Nanobody designs against UPF0237 protein GT601_13760

The target was UPF0237 protein GT601_13760 from Acidaminobacter sp., possibly a single domain of it.

Target sequence: MGAIQLKAVITVLGKDRPGIIAKIATALYEREVNIDDISQTIMQGLFTMVMIVDLGKLNTNIEELQAKMQEVENELGMQIRVKREEVFTAMHQI

Starting nanobody, numbered sequentially along the chain: QVQLQESGGGLVQAGGSLRLSCAASGSGFIIIGMGWYRQAPGKQREFVAISLRRGDHVAGSVKGRFTISRDNAKNTVYLQMNSLEPEDTAVYYCNVVTRRGEYWGQGTQVTVSA

Predicted starting complex, target first:
Amino acid sequence: MGAIQLKAVITVLGKDRPGIIAKIATALYEREVNIDDISQTIMQGLFTMVMIVDLGKLNTNIEELQAKMQEVENELGMQIRVKREEVFTAMHQI
Amino acid sequence: QVQLQESGGGLVQAGGSLRLSCAASGSGFIIIGMGWYRQAPGKQREFVAISLRRGDHVAGSVKGRFTISRDNAKNTVYLQMNSLEPEDTAVYYCNVVTRRGEYWGQGTQVTVSA
Repeated sequence: MGAIQLKAVITVLGKDRPGIIAKIATALYEREVNIDDISQTIMQGLFTMVMIVDLGKLNTNIEELQAKMQEVENELGMQIRVKREEVFTAMHQI
Repeated sequence: QVQLQESGGGLVQAGGSLRLSCAASGSGFIIIGMGWYRQAPGKQREFVAISLRRGDHVAGSVKGRFTISRDNAKNTVYLQMNSLEPEDTAVYYCNVVTRRGEYWGQGTQVTVSA
């Protein structure tokens, strides 16, 4: 039963600084998220990265992962977006 | 900066095929990823496929039916959609990530009738 895999794309954009990849990868590691691929560049102080991650062994839920990524976003002063392949979130969140 | 031109959407019967195209144009950009997302009515936008420098990745729900490919000379990404099902009905968005930022197409409608 591997026909449906839960994948996500994480896009990171912002001013380059030390520790960007380390903080993101540590948060993913702690949640048992595998990194399948990375495309990354730095040009003139701008950091841009696209990660493909496998959420199949995620040890928490997607909402907690997104909350953690928002924490990292605020800490680093960067734009971090998690785009997943399947979402049925509550449309009436308060 | 970067302009995206999407094409290839439309109405098709179940079992049919469509090929989406997205051409990126502009000056002074280096592409690090090109891909496709889709949004069905009442759902959030979801990942479909992406082409990175090291390889291509396709969502599990469409693996075996959809194939992503790229023409680097034209800065164009393609989504070949085969064996289409009504559940594939959505607006399909091109997404391009460059060293200078992320860009989205305006979307193209794909409608799969039974």

All structures and binding effects described here came from computation rather than measurement.

The first mutant carried F29D in CDR1, where Phe29 had no steady target contact. With this substitution, predicted binding improved, and the mutant became the current lead. Asp29 only grazed the target's Met43, so the contacts did not explain the gain.

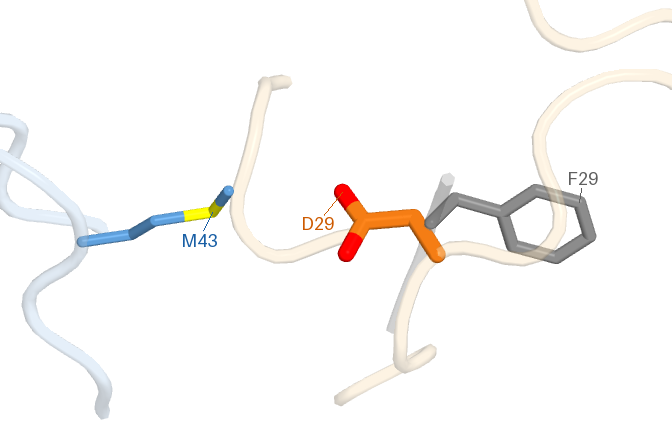
F29D beside target Met43, with the old side chain gray, the new one orange and target residues blue. Here and below, any dashes link polar atoms that lie close in one sampled model; the description keeps to bonds found in a majority of the models.

L52T replaced a CDR2 leucine that rested against target Asp37, Ser39, Val50 and Ile52. This binder fell far below the current lead in predicted binding. Thr52 hydrogen-bonded to Asp37 but gave up the packing, and binder Ile32 lost its backbone hydrogen bond to Ser39. A small polar residue probably covered this partly hydrophobic patch poorly.

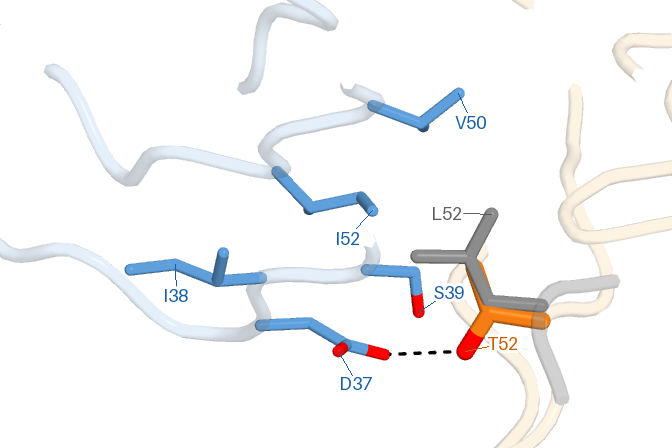
L52T with target Asp37, Ser39, Val50 and Ile52.

R54P changed a CDR2 arginine that only brushed target Asp37. Predicted binding suffered badly, and no reliable pose emerged. Proline may have constrained the loop, though the loss of arginine itself could have mattered as much.

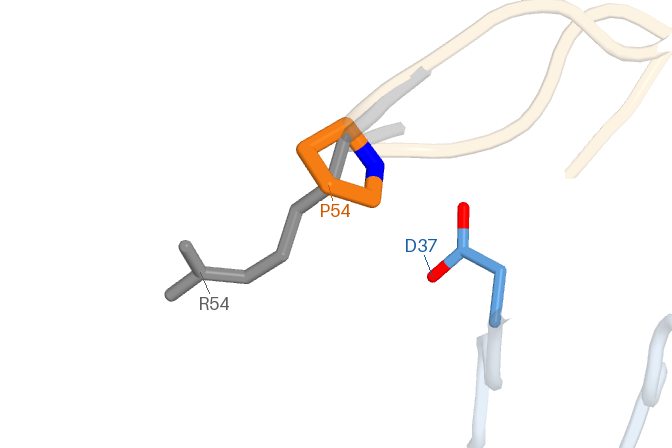
R54P laid onto the earlier pose, near target Asp37.

In CDR3, R99F replaced an arginine that lay against target Thr41 and Met43 and made a backbone hydrogen bond to Thr48. The variant was predicted to bind more tightly and became the current lead. Phe99 kept that bond and packed against Met43, Gln44 and Leu46, while binder Arg100 gained a hydrogen bond to Gln44. Binder Arg53 and Ser61 lost hydrogen bonds, but an uncharged side chain may have better suited the surroundings of Met43.

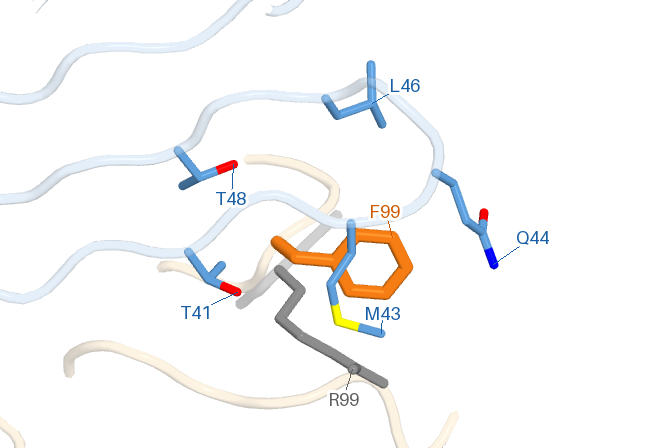
R99F with target Thr41, Met43, Gln44, Leu46 and Thr48.

R53Y altered a CDR2 arginine that now only skimmed target Ser39 and Gln40. When it was introduced, predicted binding declined sharply. The complex could not be modelled with confidence, and the faint original contacts offered no explanation.

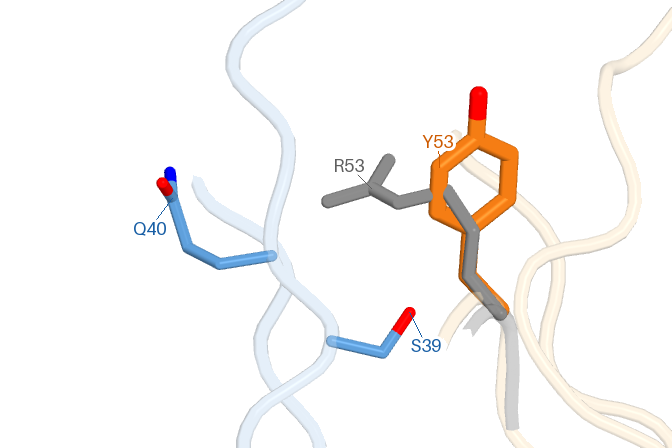
R53Y laid onto the earlier pose, near target Ser39 and Gln40.

The next mutant combined I30L, I32H and G33A in CDR1 with F99A. Ile30 had touched target Met43, Gly33 had no steady partner, and Phe99 lay on Met43, Gln44 and Leu46. Ile32 had packed against Ser39, Thr41, Thr48, Met49 and Val50, with a backbone bond to Ser39. This binder outperformed the current lead in the prediction and replaced it, with all four substitutions carried forward. His32 hydrogen-bonded to Ser39, Thr41 and Thr48, Leu30 met Thr41, Ala33 met Val50, and Ala99 retained only Met43. Binder Arg53 regained its bond to Ser39. Histidine plausibly suited the cluster of hydroxyl groups, but this mutant could not assign credit to any one change.

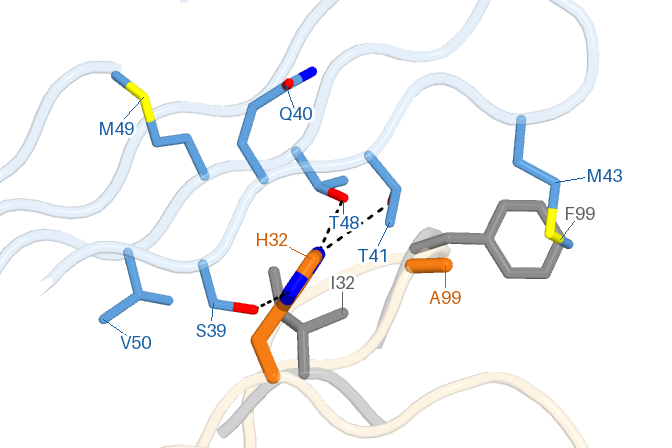
I32H and F99A with target Ser39, Thr41, Met43, Thr48 and Val50.

G55P replaced a CDR2 glycine at the edge of target Asp37. Predicted binding suffered heavily, with no dependable pose. The loop may have needed a backbone conformation that glycine adopts easily.

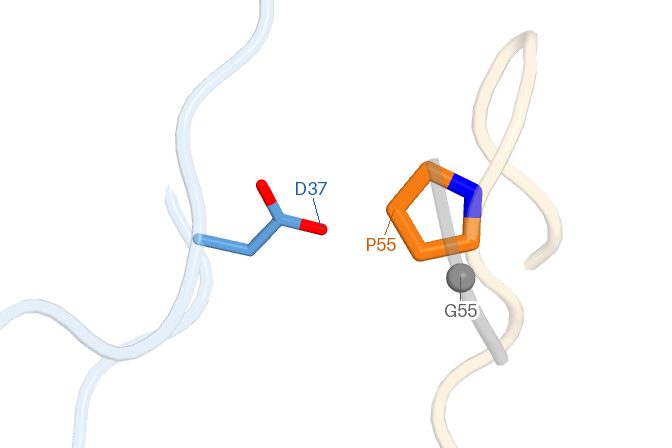
G55P near target Asp37.

D29M, R54Y, G55S and E102L came together. Asp29 had grazed target Met43, Arg54 and Gly55 had grazed Asp37, and Glu102 in CDR3 had formed a salt bridge with Lys83. The variant was expected to bind far less tightly than the current lead. No trustworthy pose was found, and the loss of the salt bridge could not be separated from the loop changes.

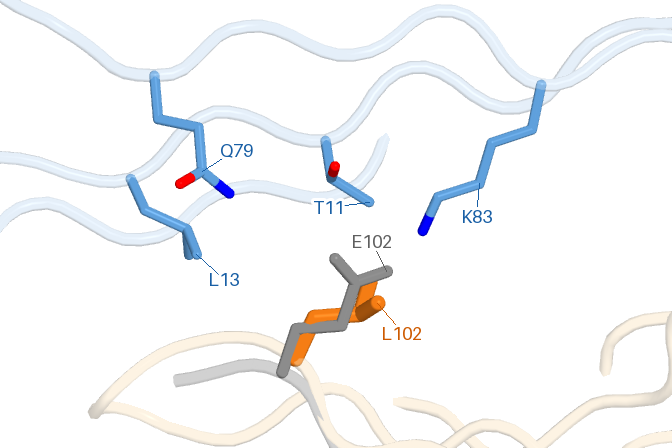
E102L laid onto the earlier pose, with target Thr11, Leu13, Gln79 and Lys83.

L52F enlarged the leucine that now packed against target Asp37, Ile38 and Ile52. With it in place, predicted binding declined steeply. Phe52 additionally reached Ser39 and Val50, but binder Ala33 lost Val50 and Arg53 lost its bond to Ser39. The ring probably crowded its neighbours; together with the threonine result, this suggested a site fitted to leucine's size.

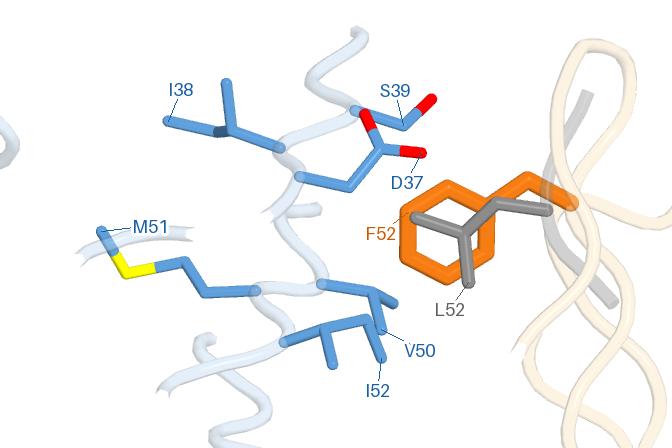
L52F with target Asp37, Ile38, Ser39, Val50 and Ile52.

Another mutant joined D29Y, R53Y, G55T and R100S. Asp29 and Gly55 had made only glancing contacts, Arg53 had bonded to target Ser39, and Arg100 had touched Met43 and bonded to Gln44. This binder greatly underperformed the current lead in the prediction. Tyr29 reached Met43 and Leu46, and Thr55 bonded to Asp37, but both arginines' hydrogen bonds disappeared, as did binder His32's bond to Thr41. Binder Glu46 also came close to the like-charged target Glu86. The new contacts apparently could not offset these costs.

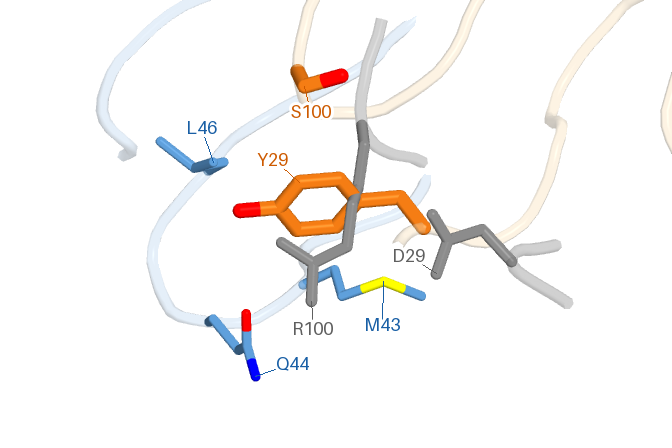
R100S and D29Y with target Met43, Gln44 and Leu46.

N95R changed an asparagine at the base of CDR3 that scarcely met target Lys83. Predicted binding suffered severely. Arg95 hydrogen-bonded to Thr11, but binder His32 lost its bonds to Thr41 and Thr48, and Arg53 its bond to Ser39. A long, positive side chain near Lys83 may have unsettled the binder's fit.

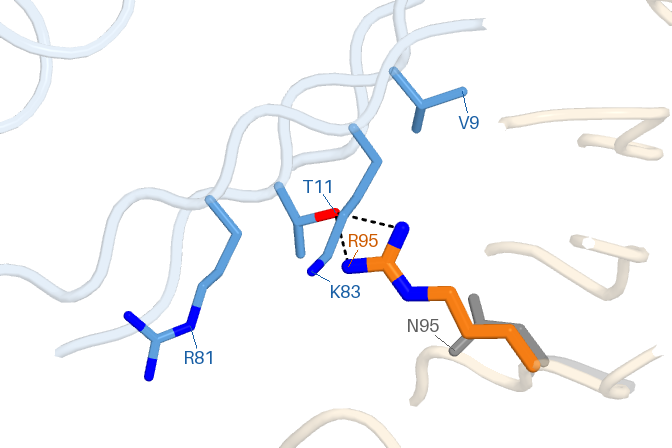
N95R with target Val9, Thr11, Arg81 and Lys83.

A33G, R54S, T98Y and E102N were tested together. Ala33 had rested on target Val50, Arg54 and CDR3 Thr98 had brushed Asp37 and Thr48 respectively, and Glu102 had paired with Lys83. The variant was predicted to bind much less tightly than the current lead and had no convincing pose. Packing and a salt bridge were both at stake, but no single cause could be isolated.

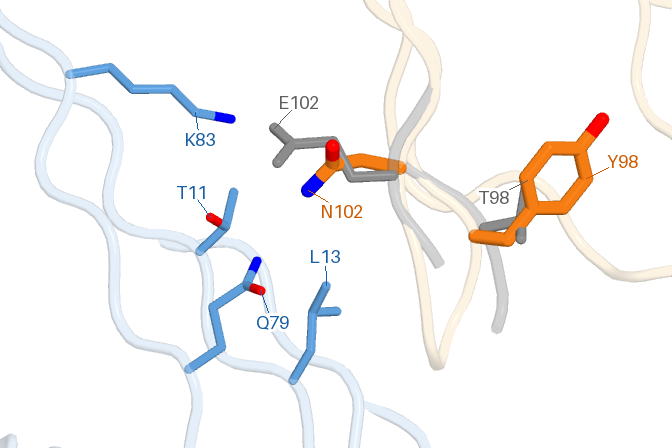
E102N and T98Y laid onto the earlier pose, with target Thr11, Leu13, Gln79 and Lys83.

R54E reversed the charge of the arginine bordering target Asp37. When it was introduced, predicted binding declined sharply. The binder adopted a different pose, with Glu54 forming a salt bridge to target Arg81. Together with the proline result, this suggested that positive charge near Asp37 helped orient the binder despite little direct contact.

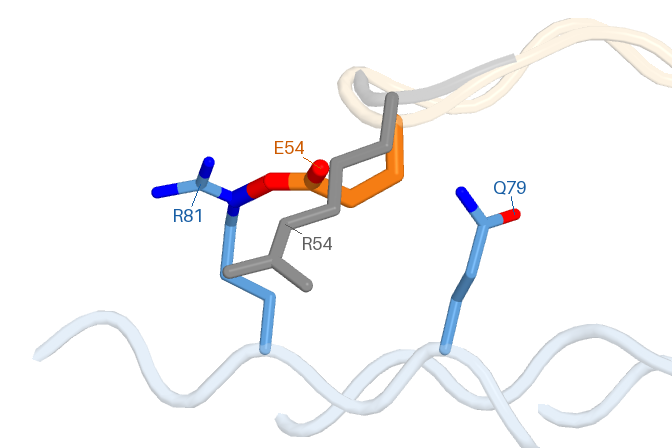
R54E with target Gln79 and Arg81, the old binder laid onto the new pose.

H32N replaced the histidine that bonded to target Ser39, Thr41 and Thr48 and also packed against them and Gln40. This binder underperformed the current lead in the prediction. Asn32 bonded to Thr41 and, through the backbone, to Ser39, but lost Thr48 and most of the packing. Binder Arg53 and Arg100 also lost their hydrogen bonds. Polarity alone seemed insufficient, and the ring's reach probably mattered too.

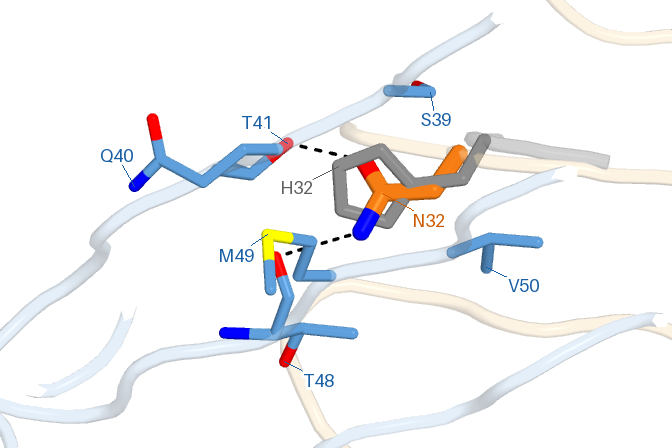
H32N with target Ser39, Gln40, Thr41 and Thr48.

L52G, R54T, G55A and A59Y all fell in CDR2. Leu52 had covered target Asp37, Ile38 and Ile52, Arg54 and Gly55 had bordered Asp37, and Ala59 had touched Glu85. Predicted binding suffered greatly. Thr54 and the Ala55 backbone bonded to Asp37, and Tyr59 met Lys7, which binder Phe47 no longer touched. Gly52 made almost no contact, and the added hydrogen bonds were probably a poor exchange for the lost packing.

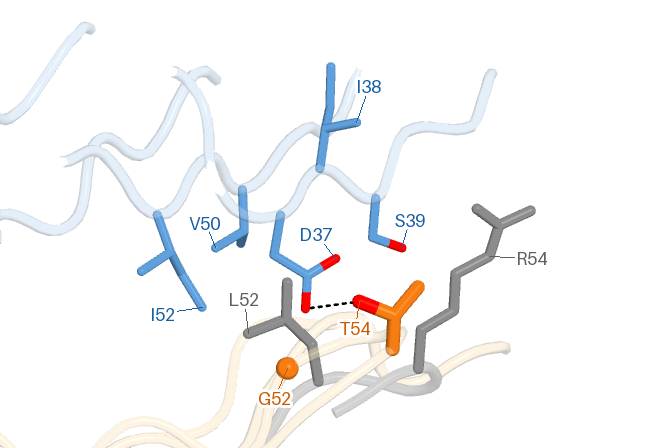
L52G and R54T with target Asp37, Ile38, Ser39, Val50 and Ile52.

I50V, L52F, R54N and A59K also altered CDR2. Ile50 had packed against target Val9 and Ile52, Leu52 against Asp37, Ile38 and Ile52, and Ala59 against Glu85, while Arg54 had brushed Asp37. The variant was expected to bind far less tightly than the current lead, and its pose was uncertain. L52F had been costly alone, so little could be concluded about the others.

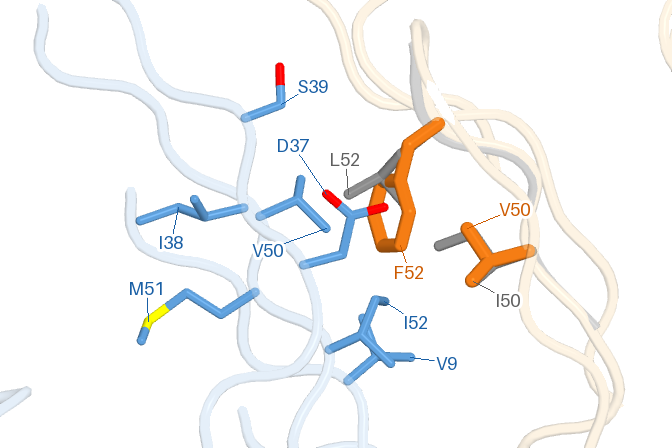
L52F and I50V laid onto the earlier pose, with target Val9, Asp37, Val50 and Ile52.

D29F, H32I and A99R restored starting residues, accompanied by L52F. Asp29 and Ala99 had adjoined target Met43, His32 had bonded to Ser39, Thr41 and Thr48, and Leu52 had covered Asp37, Ile38 and Ile52. With these introduced, predicted binding declined steeply, leaving no reliable pose. Undoing earlier changes probably contributed, although L52F could have sufficed.

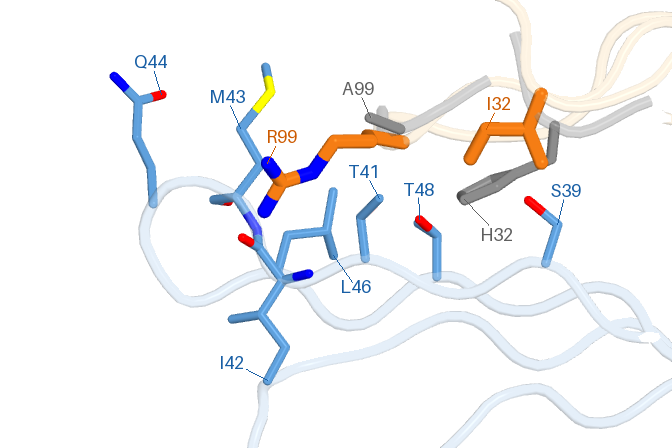
H32I and A99R laid onto the earlier pose, with target Ser39, Thr41, Met43 and Thr48.

T98L changed a CDR3 threonine that lightly touched target Thr48. This binder fell short of the current lead in predicted binding. Leu98 made no closer contact. Binder Ala99 gained a backbone bond to Thr48, but His32 lost its bond there and Arg100 lost its bond to Gln44, suggesting an indirect shift of the loop.

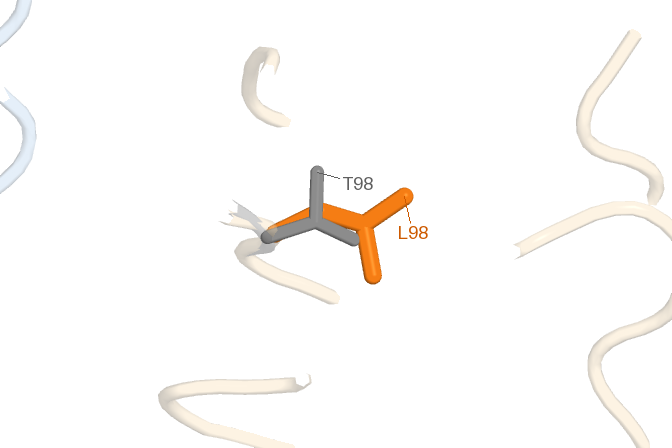
T98L, with no target residue close enough to be drawn.

The best design overall differed from the start by F29D, I30L, I32H, G33A and R99A. It was predicted to bind far better than the start, with a confidently modelled interface.

Final sequence: QVQLQESGGGLVQAGGSLRLSCAASGSGDLIHAMGWYRQAPGKQREFVAISLRRGDHVAGSVKGRFTISRDNAKNTVYLQMNSLEPEDTAVYYCNVVTARGEYWGQGTQVTVSA

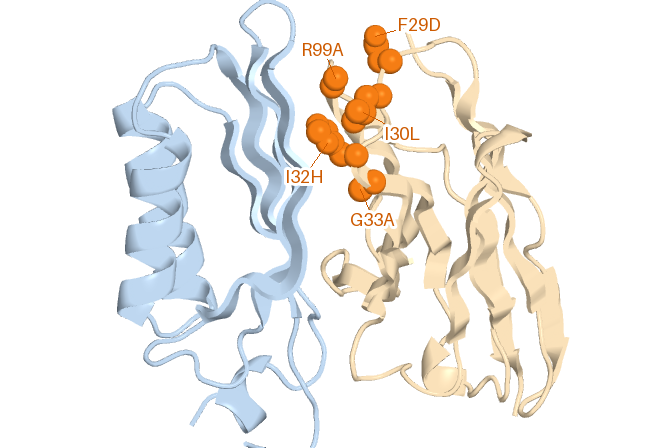
The final complex, with the target pale blue, the binder pale orange and side chains differing from the start as orange spheres.

The predictions favored a binder that matched both the polar and hydrophobic parts of the target's strands. Histidine at binder position 32 served target Ser39, Thr41 and Thr48, while Ala33, Ile50, Leu52 and Val97 covered the patch of target Val9, Val50 and Ile52. Leucine at 52 did better than smaller or larger replacements. Near target Met43, the favored residues were aspartate at 29 and an uncharged side chain at 99.

The favored design also kept binder Arg53, His57, Arg100 and Glu102 paired with target Ser39, Asp37, Gln44 and Lys83 respectively, although only Arg53 was ever changed alone. Its framework residues Tyr37, Gln44, Glu46 and Phe47, never varied, held the target stretch from Lys83 to Glu86. The predictions argued against replacing binder Arg53, Arg54 or Gly55, even where their contacts looked faint, against arginine at 95 or leucine at 98, and against gaining new contacts at the expense of the bonds around His32.